# Mutating a nanobody against a STAS domain protein

The starting design was a 121-residue nanobody (VHH) whose position on its target, a STAS domain-containing protein from Rhodanobacteraceae, could not be assigned with confidence. All structures and effects on binding described here were computed, not measured.

Target sequence: MAGKRKTAPDGAHDHAAAAEVDTGRSEDALVVLPADCRMAAQAALKEELLGALKAGAIVLDGARVERTDTAALQMLVVFRRELDKCGGTLSWRGTSDALNEAAGVLGLVQILELPAIEPA

Starting nanobody: QVQLVETGGGLVQPGGSLRLSCTASGFTFSNFPMNWVRQAPGKGLEWLSGILSFSGTTYYADSVKGRFTISRDNAKNTLYLQMNSLQPDDTAVYFCARESYRSPDPLGGYWGQGTQVTVSS

This is the structural model for those sequences.
């Protein structure tokens, strides 16, 4: 059920906002973390992150995360480090309580640059 | 300029099938999750399905799970929706949607003009 939404806000497809963000080749890659990031989902998550490294500028969306584990968070840390080596950028579009709690327990909030309580 | 063009709609009988296509241009298609949404006459927008950028992981609304299949071809900049077992309540304008950077709502991005699907005897 990850990523599912039944309604959309009115005016969500405003074309003026679209014109401001699109430059084609330099578009940030958007990586959406699945609701369940535990071991069974990790091959897909790794593939998402590896594909996104080529873009060099990454927006992560963790708002849908309901379940995660240490391995998934460590994969994000490795991804952060690889992106830094390439001079890339990372920002968050949103996070979930589950993601924030797991990162907090593992001491990873700062290294992942998670937004505190205000999603992007 | 971001453009999304939906095609493949039409009139079908109940129980029939259609395959919708969405051709993307003006952005790096492979960098974005993509979604299908629809709007029935006089109703709000309904999210149907999504697919991730690189892994191809798919998600479905309960109302279409088992009947609709989302897929993408990043090399052709094309998103697909295979719709089977269509019923009159599936009558709507169907939109291909790209998520935006600024909203965690999968419906908060860019949409095409839509393609009409009409299911009627």
């Amino acid at each position: 059920m990850a990523g599912k939404r039944k309604t959309a806000p009115d005016g969500a497809h405003d074309h003026a906002a679209a014109a401001e963000v699109d430059t084609g080749r330099s578009e940030d890659a958007l990586v959406v973390l699945p609701a369940d990031c535990r071991m069974a989902a990790q091959a897909a998550l790794k593939e998402e992150l590896l594909g996104a490294l080529k873009a060099g500028a990454i927006v992560l969306d963790g708002a849908r995360v309901e379940r995660t584990d240490t391995a998934a968070l460590q994969m994000l840390v490795v991804f952060r480090r690889e992106l830094d080596k390439c001079g890339g950028t990372l920002s968050w579009r949103g996070t979930s309580d589950a993601l924030n709690e797991a990162a907090g327990v593992l001491g990873l909030v700062q290294i992942l640059e998670l937004p505190a309580i205000e999603p992007a | 300029q971001v453009q999304l063009v939906e095609t493949g709609g039409g009139l079908v009988q109940p129980g029939g099938s259609l395959r919708l296509s969405c051709t993307a241009s003006g952005f790096t298609f492979s960098n974005f999750p993509m979604n299908w949404v629809r709007q029935a006459p006089g109703k709000g927008l309904e999210w149907l399905s999504g697919i991730l950028s690189f892994s191809g992981t798919t998600y479905y609304a309960d109302s279409v799970k088992g009947r609709f299949t989302i897929s993408r071809d990043n090399a052709k900049n094309t998103l697909y929706l295979q719709m089977n077992s269509l019923q009159p309540d599936d009558t709507a304008v169907y939109f291909c949607a790209r998520e935006s950077y600024r909203s965690p709502d999968p419906l908060g991005g860019y949409w095409g003009q839509g393609t009409q699907v009409t299911v009627s005897s």

Residues are numbered sequentially along each chain, not by an antibody scheme. Each variant was made from, and compared with, the best design so far, called the template.

## The nanobody's binding loops

The nanobody mutations P33->L in CDR1 and T57->I in CDR2 together reduced predicted binding. They replaced a rigid proline and a small polar residue with aliphatic side chains, but neither design docked reliably, so contacts could not explain the loss.

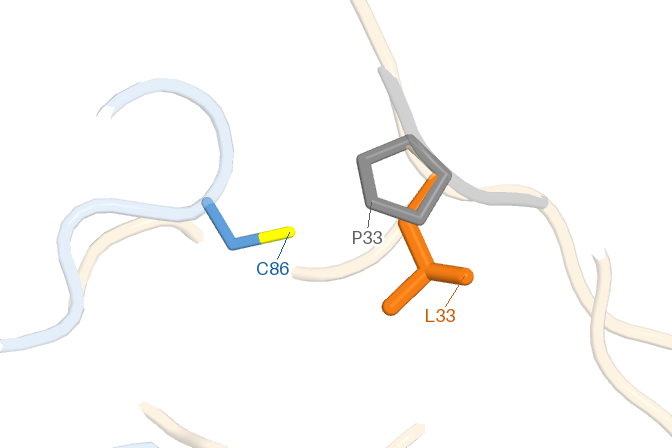
P33->L near target C86, with the old side chain gray, the new one orange and target residues blue. Here and below, any dashes link polar atoms that lie close in one sampled model; the text counts only contacts that most of the models share.

F54->D in CDR2 gave a poorer predicted binder. An aromatic ring became a small acid, with the placement still uncertain.

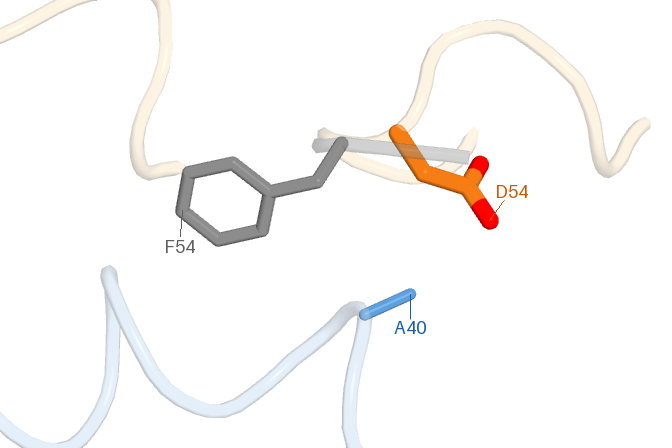
F54->D, shown with target A40.

Next door, S55->K was predicted to destabilize the complex. No dependable pose showed what the long, positive side chain faced.

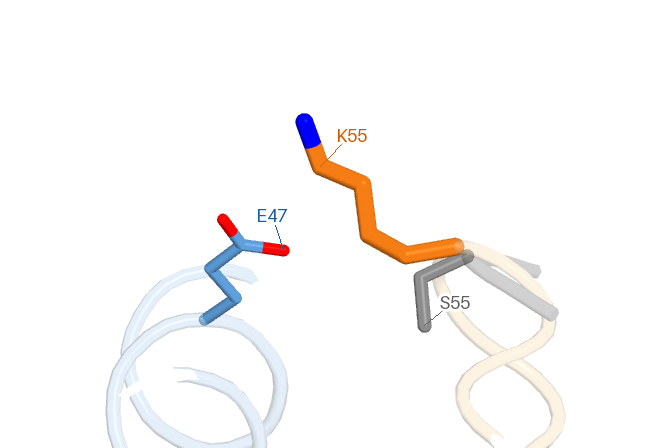
S55->K, shown with target E47.

In CDR3, P104->W had a negative predicted effect. Losing proline may have loosened the loop, though the docking was too uncertain to tell.

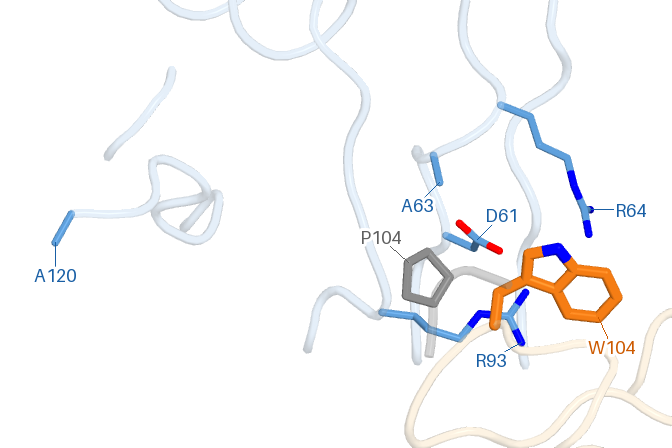
P104->W with target D61, R64 and R93.

G108->W with Y110->H left predicted binding essentially unchanged. Rearranging the aromatic groups of CDR3 did not settle the pose, and the starting design remained the template.

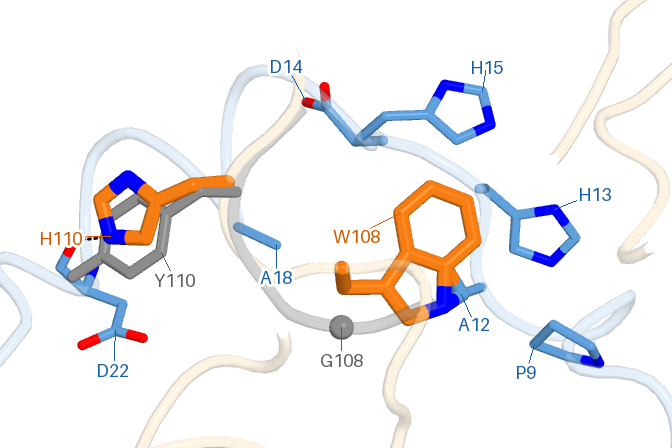
G108->W and Y110->H with target residues including A12, H13, D14 and D22.

G108->Q improved predicted binding and became the new template. The nanobody now took a defined position, with CDR1 against target strand residue L30, CDR2 on the helix bearing E48, and CDR3 reaching loop residue R93. The glutamine itself had no consistent partner on the target, so it may have acted indirectly, perhaps by restraining a loop that glycine had left flexible.

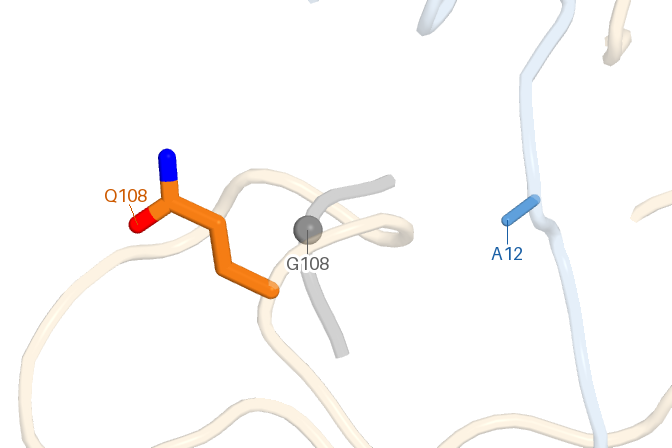
G108->Q, shown with target A12.

## The target's helix and neighboring strands

Combining P33->W and F54->H greatly reduced predicted binding. In the template, nanobody P33 rested on target L30, while F54 lay against target E48, G51 and A52 and made a backbone hydrogen bond to E48. The variant no longer docked reliably. Tryptophan may have crowded the strand, or histidine may have covered the helix less well, but the two effects could not be separated.

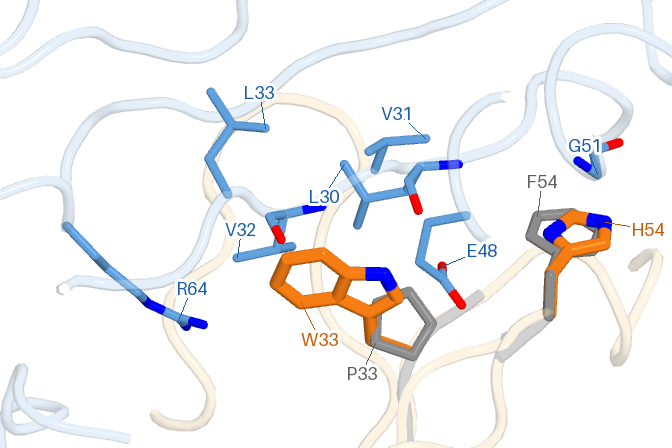
P33->W and F54->H with target L30, V32, E48 and G51.

L52->K with S103->D was predicted to bind far worse. Nanobody L52 had leaned on target E48, and S103 had formed a backbone hydrogen bond to target R93. Although each new charge was opposite to that of its neighbor on the target, the defined pose disappeared. Burying a charge means stripping water from it, a cost that one or both may have failed to repay.

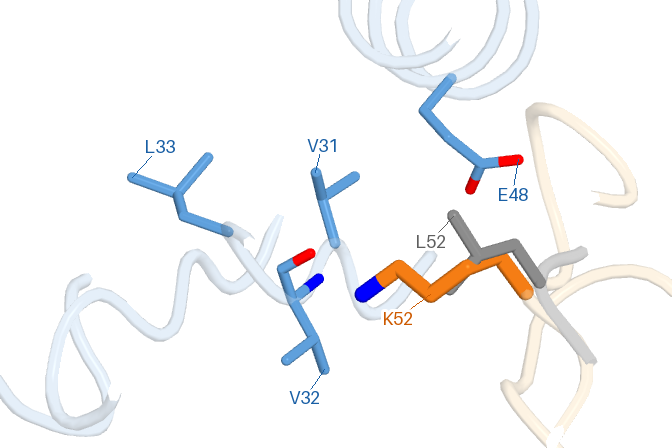
L52->K with target V31, V32, L33 and E48.

L52->Y with Y101->L gave a far better predicted binder, and both were carried forward. Nanobody Y52 kept the packing against target E48 and added a hydrogen bond to the backbone of V32, as tyrosine's ring and hydroxyl allow. L101 gave up the old tyrosine's hydrogen bonds to the target backbone at R25 and D28, and its packing on R25, but still touched D28 and V59.

The nanobody also shifted. Its N31 and F32 engaged target D28, and S53 gained a backbone hydrogen bond to E48, while T28 lost a hydrogen bond to target E27 and F54 left A52. Neither mutation could be credited alone.

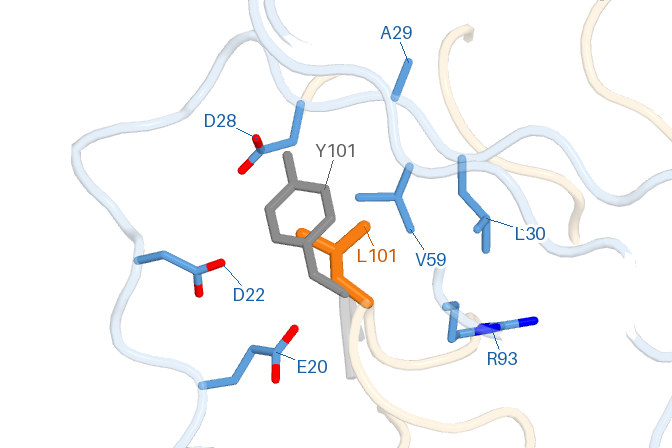
Y101->L with target residues including D28, L30 and V59.

S55->E was predicted to destabilize the complex strongly. The nanobody's serine had nestled against target A44, E47 and E48, hydrogen bonding to E48 through both backbone and side chain. Glutamate kept the packing but lost those bonds, and probably suffered repulsion from the two target acids. In the altered pose, nanobody S53 gained a hydrogen bond to E48, but E99 lay near the like-charged target D61.

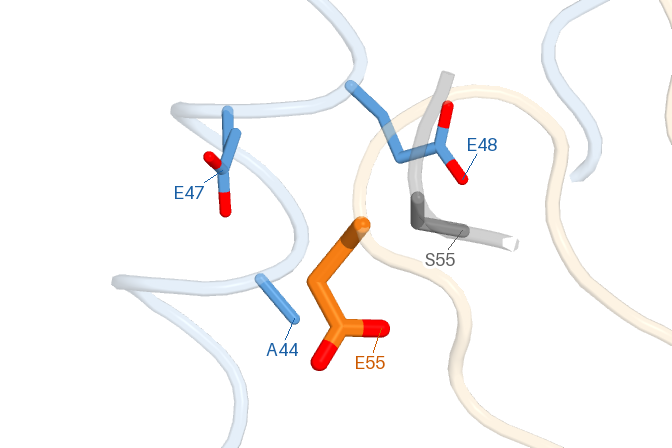
S55->E with target A44, E47 and E48.

## CDR1 and the base of CDR3

N31->F was predicted to stabilize the complex and joined the template. The asparagine had touched target A29 and hydrogen bonded to the backbone of D28. With a shift in pose, phenylalanine traded that bond for broad contact with target S26, D28, A29, K54 and A55, keeping the main-chain hydrogen bond with L30. Covering this patch between strand and helix appeared to be worth more than the polar contact.

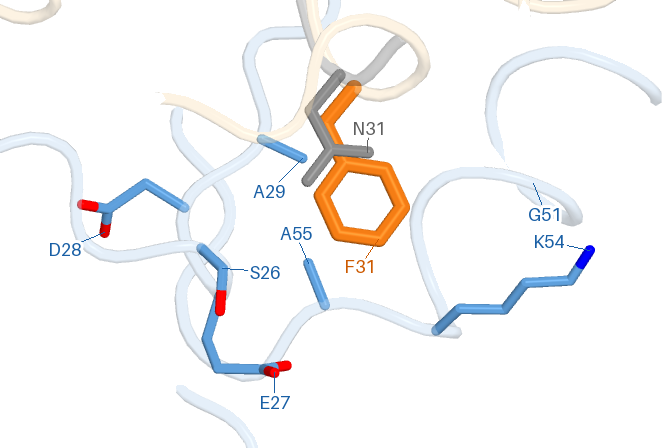
N31->F with target S26, D28, A29, K54 and A55.

F27->H with R98->K had a strongly negative predicted effect. Nanobody position 27 made no lasting target contact in either form, whereas R98 had a salt bridge to target D22 that lysine did not keep. Arginine's longer reach may have mattered, although histidine could also have disturbed the shape of CDR1.

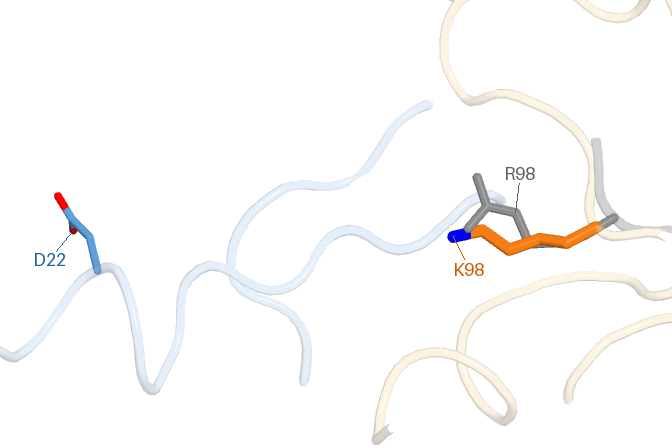
R98->K, shown with target D22.

F31->V with T57->L sharply reduced predicted binding. Valine preserved the main-chain bond with target L30 but packed only against A29, while L57 made fuller contact with target A44, which threonine had only grazed. The loss fitted the idea that position 31 needed a large ring, though T57->L could have contributed.

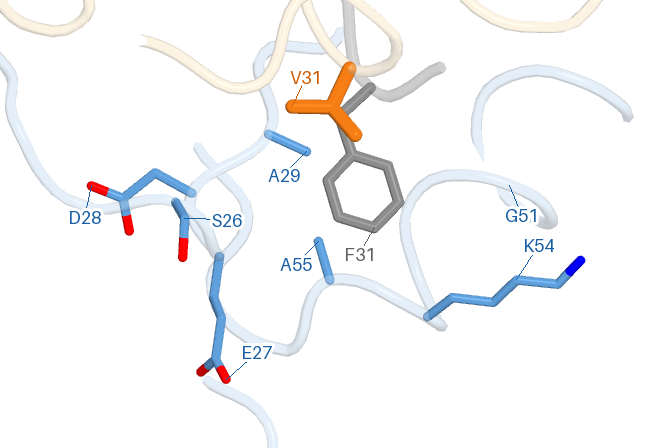
F31->V with target S26, D28, A29, K54 and A55.

## Around the target's charged side chains

S53->V in CDR2 was predicted to bind worse. Its backbone hydrogen bond to target E48 survived, but the pose moved and nanobody S55 lost its packing against target E47. The branched side chain may have fitted this turn less comfortably than serine.

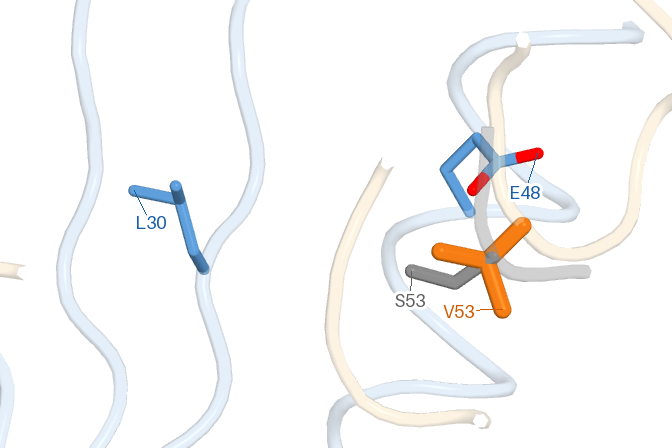
S53->V with target L30 and E48.

E99->N in CDR3 made a much poorer predicted binder. The glutamate had formed a salt bridge with target R93, whereas asparagine only brushed L30 and R93. Removing the charge also ended the unfavorable pairing with target D61, so the salt bridge apparently outweighed that repulsion.

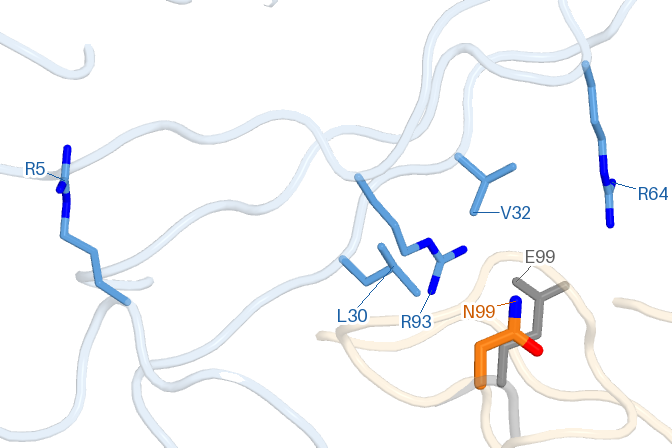
E99->N with target L30, V32, R64 and R93.

With S55->G, predicted binding was reduced. Glycine lost the serine's hydrogen bonds and packing on the target helix, leaving only a faint contact with E48. Since lysine and glutamate had also fared worse here, the position seemed to suit a side chain that was both small and able to hydrogen bond.

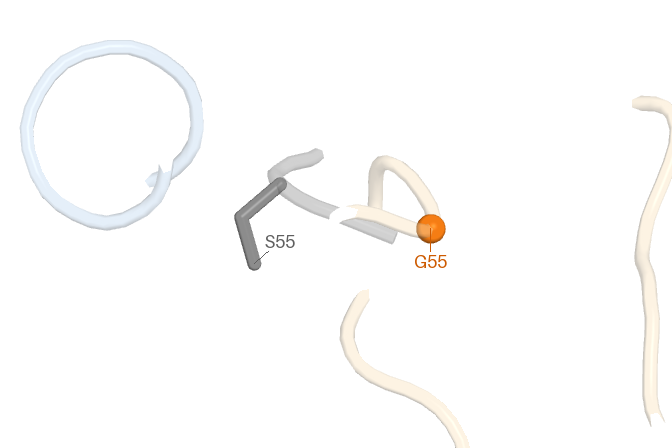
S55->G, with no target residue close enough to be drawn.

The predicted effect of Y110->I in CDR3 was negative. Tyrosine had only skimmed target D22, and isoleucine instead lay against target K6 in a shifted pose. These contacts did not clearly explain the loss.

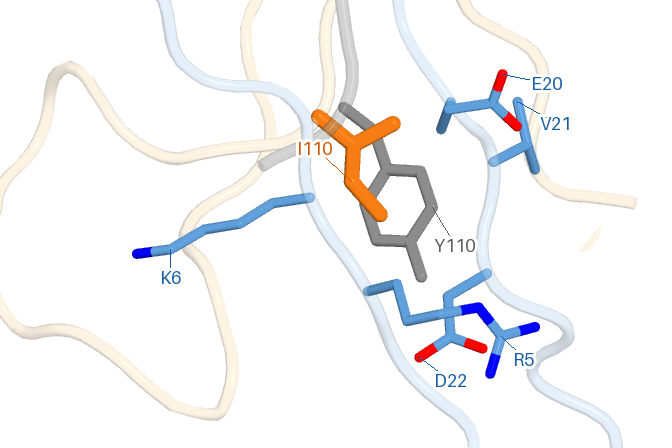
Y110->I with target R5, K6, E20, V21 and D22.

## The interface as a whole

The best design carried N31->F, L52->Y, Y101->L and G108->Q. It was predicted to bind far better than the starting nanobody, with a confidently modelled interface.

Final nanobody: QVQLVETGGGLVQPGGSLRLSCTASGFTFSFFPMNWVRQAPGKGLEWLSGIYSFSGTTYYADSVKGRFTISRDNAKNTLYLQMNSLQPDDTAVYFCARESLRSPDPLQGYWGQGTQVTVSS

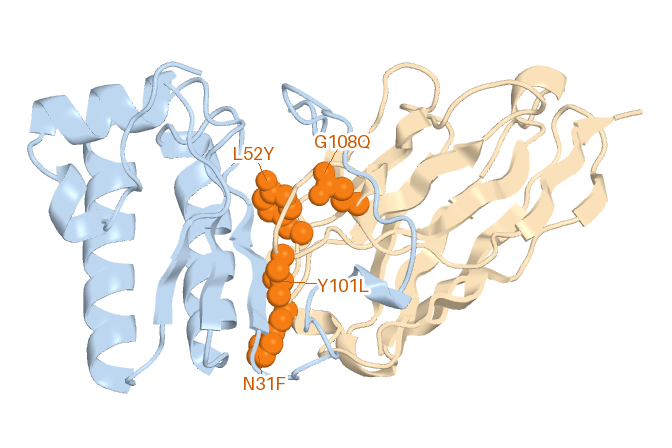
The final complex, with the target pale blue, the nanobody pale orange and the side chains that differ from the start as orange spheres.

Along the target's strands, the predictions favored a large aromatic residue at nanobody position 31, spanning the surface from S26 to A55 while its backbone bonded to L30. Nanobody F32 and P33 also rested on L30, and L101 covered target D28 and V59.

On the helix, they favored an uncharged CDR2 gathered around target E48. This meant tyrosine at 52 (tested only together with L101) reaching the backbone of target V32, phenylalanine at 54 lying over target G51, and small serines at 53 and 55. In CDR3, they favored keeping the salt bridges from R98 to target D22 and from E99 to target R93, along with glutamine over glycine at 108, despite its lack of a steady contact.

The predictions argued against charged residues at 52, 54 or 55, valine at 53, glycine at 55, a smaller side chain at 31, and the loss of either salt bridge. Replacing P33 or P104 with bulkier residues, or Y110 with isoleucine, was also disfavored. The warnings for positions 31, 33, 52 and 98 came from paired mutations and were therefore less certain.